The target is a ketosteroid isomerase family protein from Alkalicoccobacillus gibsonii, possibly a single domain of it. The binder, an antibody Fv, is modelled against a site made of helices and neighbouring strands and loops, where acidic side chains mix with hydrophobic ones.

Target sequence: MSNSELGITFIYPNNCGNSPKTVKLKELYQSLIAGNLDLLIESVDDEVLWTLIGDSQIKGKQNLIDKVESYSLEQIDSLVIKSIITHGKLGSVSGKFTLKEDTRDVHFSTTFLFSSVSSKSKIIEIDTYIIRGSV

Starting design: VH: QVQLQQPGTELVNPGASLKMSCKTSGYSFLYRWIHWVKQTPGQGLEWIGAIVMYNGETSYSQKFKGKATLTTDTSSSTAYMQLSSLTSEDSAVYYCARAYFGPRYYWGQGTSVTVSS VL: QIVLTQSPSSLAVSVGEKVTLSCKSSQSLVDWLFRKNYLAWYQQKSGRSPKLLLHWVSTRDSGVPDRFTGSGSGTDFTLTISSVKAEDLAVYYCQQADVGFATFGGGTKLEIK

Predicted structure:
Amino acid sequence: MSNSELGITFIYPNNCGNSPKTVKLKELYQSLIAGNLDLLIESVDDEVLWTLIGDSQIKGKQNLIDKVESYSLEQIDSLVIKSIITHGKLGSVSGKFTLKEDTRDVHFSTTFLFSSVSSKSKIIEIDTYIIRGSV
Amino acid sequence: QVQLQQPGTELVNPGASLKMSCKTSGYSFLYRWIHWVKQTPGQGLEWIGAIVMYNGETSYSQKFKGKATLTTDTSSSTAYMQLSSLTSEDSAVYYCARAYFGPRYYWGQGTSVTVSS
Amino acid sequence: QIVLTQSPSSLAVSVGEKVTLSCKSSQSLVDWLFRKNYLAWYQQKSGRSPKLLLHWVSTRDSGVPDRFTGSGSGTDFTLTISSVKAEDLAVYYCQQADVGFATFGGGTKLEIK
């Protein structure tokens, strides 16, 4: 269990592995729910492409940061990570946000494309899928 | 913790220009919009515009185009607003503010500008 | 650009009365991620900085009394004060923030008496 400045509980399974990209993605989500965008800013390429599947496409680091900060995180009770899977240049994170005043959870799956297999690589593409409801 | 510091008062002559500061501290703000808001007695809150520290991108209210010019100095973590051709209608309190996830803002304490005639 | 229209522009009520303030948006304020509305309410007393009352339509900021409630969705929003107190004398603003834009309604002046 982790505490954040926004009061959001972080729940993470013990069995996701410890590859450099897996640790980076875990730390990225931890920092985001703490209201700290510094790791995200550091991790994404200047020309990053973020596709909110079914909604919009956001190009460029500044636009991505603006969009992330546009969301009010104070309605979130917890972030529950179900899995992080990494292979080569790819990472995938699945989980859900539970809400304080709404019984419908926000389920997500996010795919990350890194610029290389190196641990120093930048994220160049992000695809996010969202489904709301029971289960 | 995030703070925005503004000078308290400015007394200026009609027709002059005034450049006021908004110094930020706390979290990094390089990729954050710094907003500027005018408040006169009886007129409520008027959004002037906003600027991003990192790349200098600006957005202005139509009413304030040509009146206000926003700039930044990344080395000092300071945003600036310059008001030109001051008149008594520019006498107001001017706030800077920074967004905080959603519609919430951190506000400066405001700079009270009096244009003497 | 999104326009917020508040009504009434002013009103005067007695202590203990219920008031309802309206804010209408020219465009839907529903966000993609949470399907919630990006609408805040501020209170400003004479000589003071604006104080956040509610955000995300209905969520009270810390220390805001229960008599302040918010509701609405899409384009139509209300702030309700269930039993007005003398200290509620203020101008009330609705606000939305899009990236790079902040839009305030014109305000509703609440007078007590």

Residues are numbered sequentially along each chain, without an antibody numbering scheme. Every structure and every effect on binding here comes from computational prediction, not measurement. Each variant is built on and compared with the parent, the best design so far.

Problem: Heavy-chain Tyr31 in CDR-H1 rests against target Ile41, Lys61, Gln62 and Ile65, while heavy-chain Gly102 in CDR-H3 makes backbone hydrogen bonds with target Glu69 and Ser70. What follows from Tyr31Leu with Gly102Glu?

Solution: Predicted affinity is much lower, and the model cannot place the antibody reliably. Leucine may cover the patch poorly, or glutamate may crowd the backbone and repel target Glu69; the pair cannot be separated.

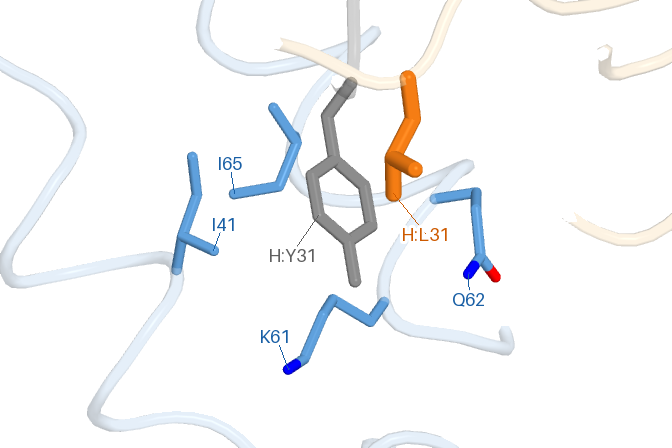
Heavy-chain Tyr31Leu beside target Ile41, Lys61, Gln62 and Ile65, with the old side chain gray, the new one orange and target residues blue. Throughout, dashed lines are the polar contacts of just the one model drawn; only those that persist from model to model count as bonds in the text.

Problem: Heavy-chain Tyr54 in CDR-H2 grazes target Gln62, and heavy-chain Arg104 in CDR-H3 forms a salt bridge with target Glu74. How do Tyr54Phe and Arg104Lys fare?

Solution: Predicted affinity is about the same, so the parent stays. Phe54 makes no lasting contact, while Lys104 keeps the bridge, suggesting that either positive side chain serves.

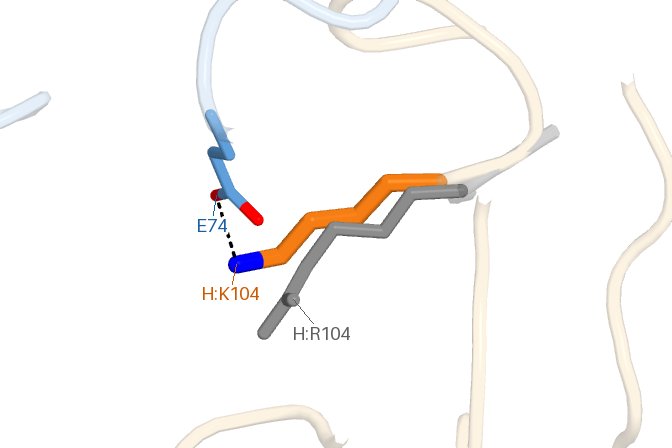
Heavy-chain Arg104Lys with target Glu74.

Problem: Heavy-chain Val52 in CDR-H2 lies against target Gln62, and heavy-chain Phe101 in CDR-H3 sits among target Gly35, Leu37, Val68, Glu69 and Leu73. What do Val52Asp and Phe101Tyr do?

Solution: The variant has far lower predicted affinity and no dependable docked structure. A hydroxyl may fit badly in the largely hydrophobic pocket, or aspartate may be unwelcome near an acidic surface.

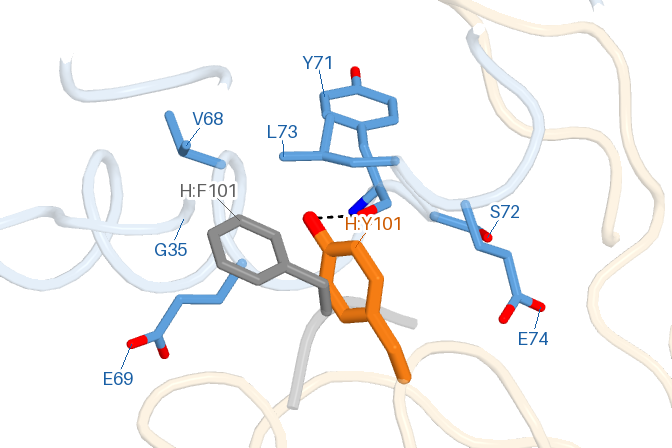
Heavy-chain Phe101Tyr among target Gly35, Val68, Glu69, Tyr71, Ser72, Leu73 and Glu74.

Problem: Light-chain Gly100 in CDR-L3 has no consistent contact with the target. Does Gly100Lys matter?

Solution: Predicted affinity is higher, and this variant becomes the parent. Lys100 only brushes target Asn63 and Asp66, but its charge plausibly complements the aspartate. Light-chain Phe34 also gains contact with target Leu73 and Phe97, so the benefit may be partly indirect.

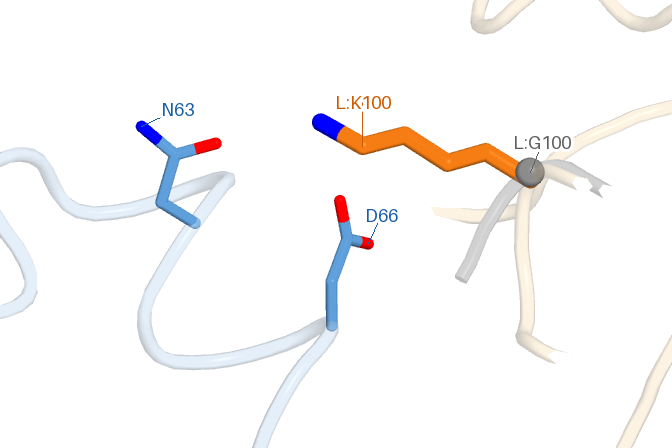
Light-chain Gly100Lys near target Asn63 and Asp66.

Problem: Heavy-chain Tyr31 still covers target Ile41, Lys61, Gln62 and Ile65, with a backbone hydrogen bond to Gln62. What happens with Tyr31Phe?

Solution: There is little change in predicted affinity, and the mutation is not kept. Phenylalanine preserves all those contacts, so the hydroxyl appears dispensable.

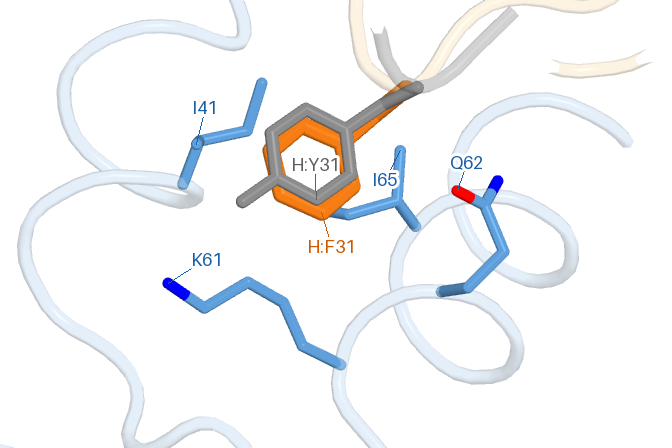
Heavy-chain Tyr31Phe against target Ile41, Lys61, Gln62 and Ile65.

Problem: Heavy-chain Trp33 in CDR-H1 presses against target Asp66 and hydrogen-bonds to it. What if Trp33Tyr accompanies heavy-chain Tyr31Phe on the patch around target Gln62?

Solution: Predicted affinity is much lower. Tyr33 keeps both interactions, although Phe31 loses target Ile65 and heavy-chain Glu57 comes close to the like-charged Asp66. Because Tyr31Phe alone is neutral, Trp33Tyr is the likely cause, perhaps because the larger indole holds the surroundings in better alignment.

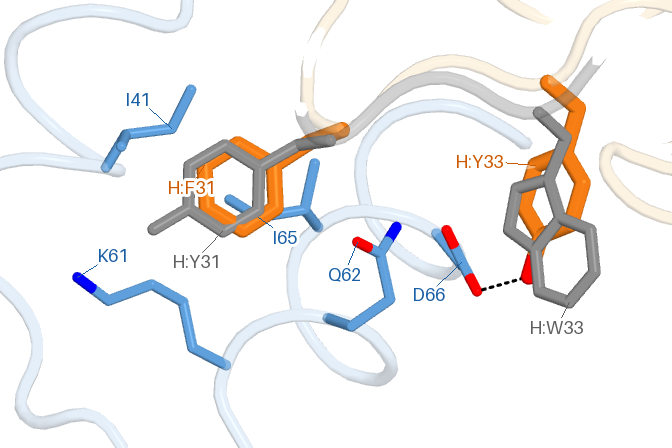
Heavy-chain Tyr31Phe and Trp33Tyr with target Ile41, Lys61, Gln62, Ile65 and Asp66.

Problem: Heavy-chain Tyr27 in CDR-H1 hydrogen-bonds to target Asp38. What is the effect of Tyr27Ile?

Solution: Predicted affinity holds about level, and the parent stands. Ile27 makes no stable contact. The lost bond may be worth little, or a new one between light-chain His55 and target Glu74 may compensate.

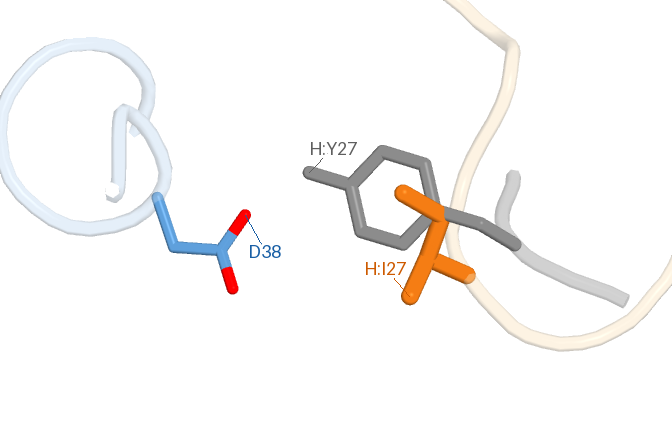
Heavy-chain Tyr27Ile near target Asp38.

Problem: In the current parent, heavy-chain Tyr54 hydrogen-bonds to target Asp46 and leans on target Gln62, while heavy-chain Ala99 in CDR-H3 just reaches target Glu69. What comes of Tyr54Asn with Ala99Leu?

Solution: The pair gives higher predicted affinity, and both mutations are carried forward. Asn54 hydrogen-bonds to Gln62, and Leu99 lies against Glu69. Pairing two amides and filling spare space could each help, but neither is tested alone.

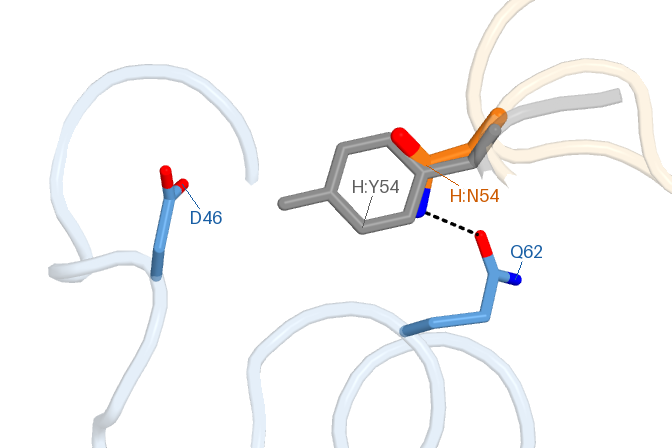
Heavy-chain Tyr54Asn with target Asp46 and Gln62.

Problem: In CDR-L1, light-chain Asp31 lightly contacts target Tyr71, and light-chain Lys36 lies along target Gln75 and forms a salt bridge with target Glu101. How do Asp31Glu and Lys36Leu compare?

Solution: Predicted affinity is higher, making this the new parent. Glu31 settles against Tyr71, and Leu36 keeps the Gln75 contact without the bridge. Heavy-chain Phe101 also gains contact with target Leu37 and Val68. Closer packing may outweigh the lost charge pair, though the credit cannot be divided.

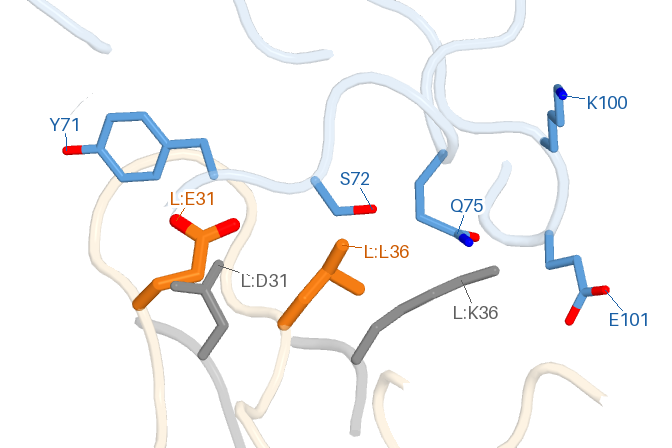
Light-chain Lys36Leu and Asp31Glu with target Tyr71, Ser72, Gln75, Lys100 and Glu101.

Problem: Heavy-chain Ser28 in CDR-H1 makes no persistent contact with the target. What does Ser28Asp do?

Solution: Predicted affinity is essentially unchanged, and serine stays. Asp28 is also out of contact, which probably explains why its charge matters little.

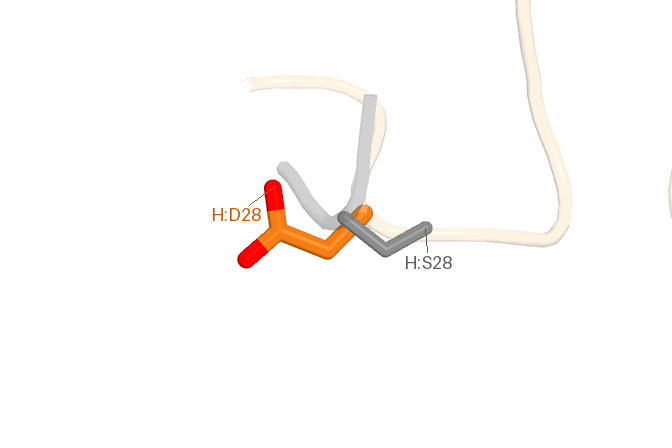
Heavy-chain Ser28Asp, with no target residue near enough to draw.

Problem: Heavy-chain Tyr100 in CDR-H3 hydrogen-bonds to the backbone of target Gly35, and light-chain Lys100 brushes target Asn63 and Asp66. What results from heavy-chain Tyr100His with light-chain Lys100Gly?

Solution: Much lower predicted affinity results. His100 only skims target Glu69, Gly100 has no regular contact, and heavy-chain Asn54 loses its bond to target Gln62. Undoing the earlier lysine gain probably contributes, and the smaller ring may too.

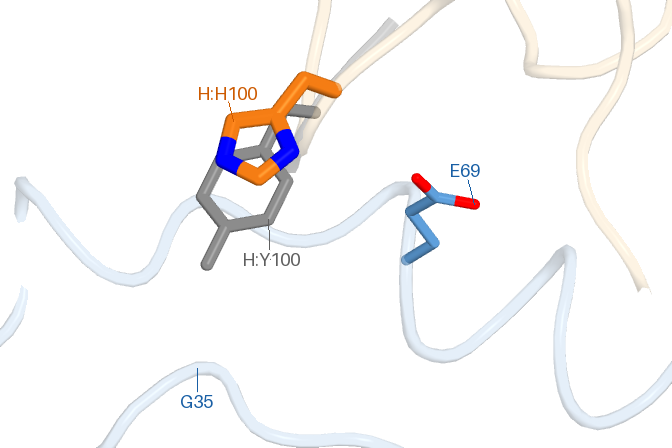
Heavy-chain Tyr100His near target Gly35 and Glu69.

Problem: Light-chain Val99 in CDR-L3 contacts target Asp66, Glu69 and Ser70, and heavy-chain Tyr100 bonds to target Gly35. What about light-chain Val99Leu with heavy-chain Tyr100Phe?

Solution: The variant roughly matches the parent in predicted affinity and is set aside. Leu99 retains Asp66 and Glu69, while Phe100 only grazes Gly35 and Glu69. Unless the mutations offset each other, the tyrosine's hydrogen bond seems inessential.

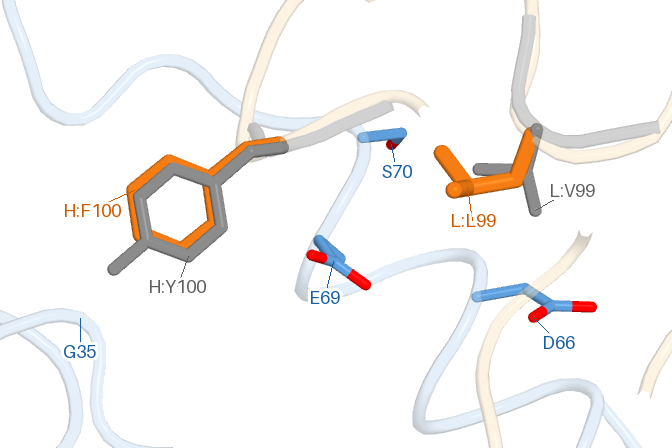
Light-chain Val99Leu and heavy-chain Tyr100Phe with target Gly35, Asp66, Glu69 and Ser70.

Problem: Heavy-chain Arg32 in CDR-H1 lies against target Glu69 in a salt bridge, and light-chain Glu31 rests on target Tyr71. Where do heavy-chain Arg32Lys and light-chain Glu31Met lead?

Solution: They lead to lower predicted affinity and are dropped. Both new residues keep those contacts, but heavy-chain Phe101 loses its packing against target Leu37, Val68 and Glu69. That shift may be the cost, and either mutation could cause it.

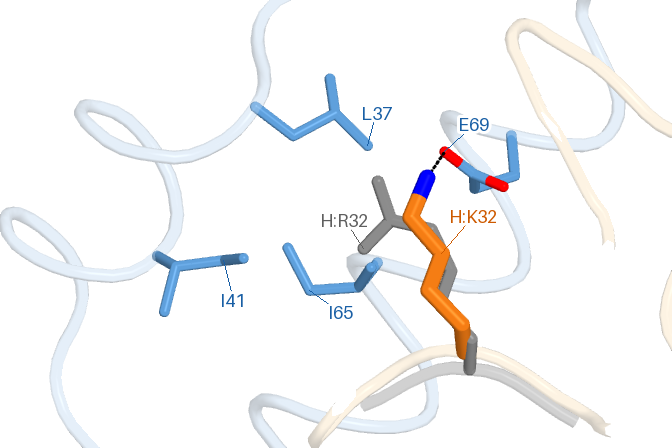
Heavy-chain Arg32Lys with target Leu37, Ile41, Ile65 and Glu69.

Problem: Heavy-chain Trp33 bonds to and covers target Asp66, which light-chain Lys100 also approaches. How does heavy-chain Trp33Tyr fare with light-chain Lys100Glu?

Solution: Predicted affinity is far lower. Tyr33 touches Asp66 without the hydrogen bond, and Glu100 finds no stable partner. Tyrosine is already suspect here, and reversing the charge near Asp66 plausibly adds repulsion.

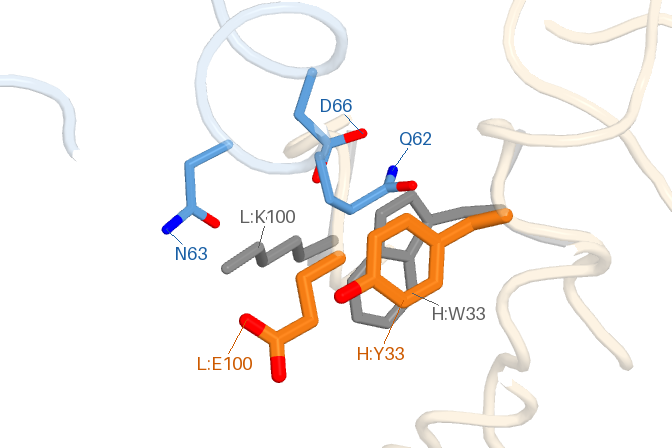
Heavy-chain Trp33Tyr and light-chain Lys100Glu with target Gln62, Asn63 and Asp66.

Problem: With heavy-chain Trp33 on target Asp66 and light-chain Glu31 on target Tyr71, what do heavy-chain Trp33Ser and light-chain Glu31Val bring?

Solution: Predicted affinity is again much lower, and no reliable binding arrangement emerges. Losing the indole fits the other results at heavy-chain position 33, although the valine may share responsibility.

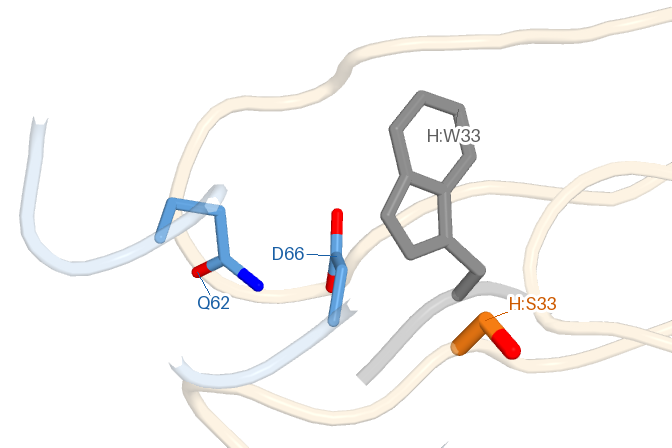
Heavy-chain Trp33Ser near target Gln62 and Asp66.

The best design carries heavy-chain Tyr54Asn and Ala99Leu with light-chain Asp31Glu, Lys36Leu and Gly100Lys. Its predicted affinity is much higher than the starting design's, and its interface is modelled with confidence.

Final design: VH: QVQLQQPGTELVNPGASLKMSCKTSGYSFLYRWIHWVKQTPGQGLEWIGAIVMNNGETSYSQKFKGKATLTTDTSSSTAYMQLSSLTSEDSAVYYCARLYFGPRYYWGQGTSVTVSS VL: QIVLTQSPSSLAVSVGEKVTLSCKSSQSLVEWLFRLNYLAWYQQKSGRSPKLLLHWVSTRDSGVPDRFTGSGSGTDFTLTISSVKAEDLAVYYCQQADVKFATFGGGTKLEIK

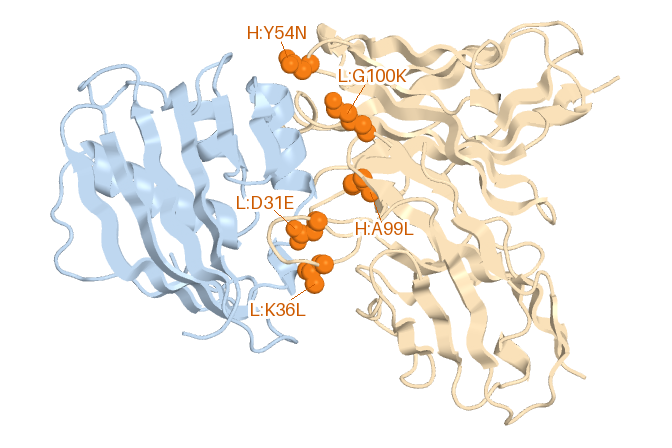
The final complex, with the target pale blue, the binder pale orange and side chains that differ from the start as orange spheres.

What does this target want? The predictions favor an aromatic ring at heavy-chain 31 over target Ile41, Lys61 and Gln62, tryptophan at heavy-chain 33 on target Asp66, and phenylalanine at heavy-chain 101 among target Leu37, Val68 and Leu73. They also favor positive charge near the acidic helix, with heavy-chain Arg32 at target Glu69 and light-chain Lys100 near Asp66. Light-chain Trp32, Leu33 and Phe34, never varied, supply hydrophobic packing around target Leu52, Ile130 and Phe97.

Heavy-chain Asn54 with Leu99, and light-chain Glu31 with Leu36, are favored as pairs, while heavy-chain 27 and 28 look tolerant. The predictions argue most clearly against shrinking heavy-chain Trp33 or removing light-chain Lys100. On evidence from paired mutations only, they also discourage acidic residues at heavy-chain 52 and 102 and a hydroxyl on the ring at heavy-chain 101.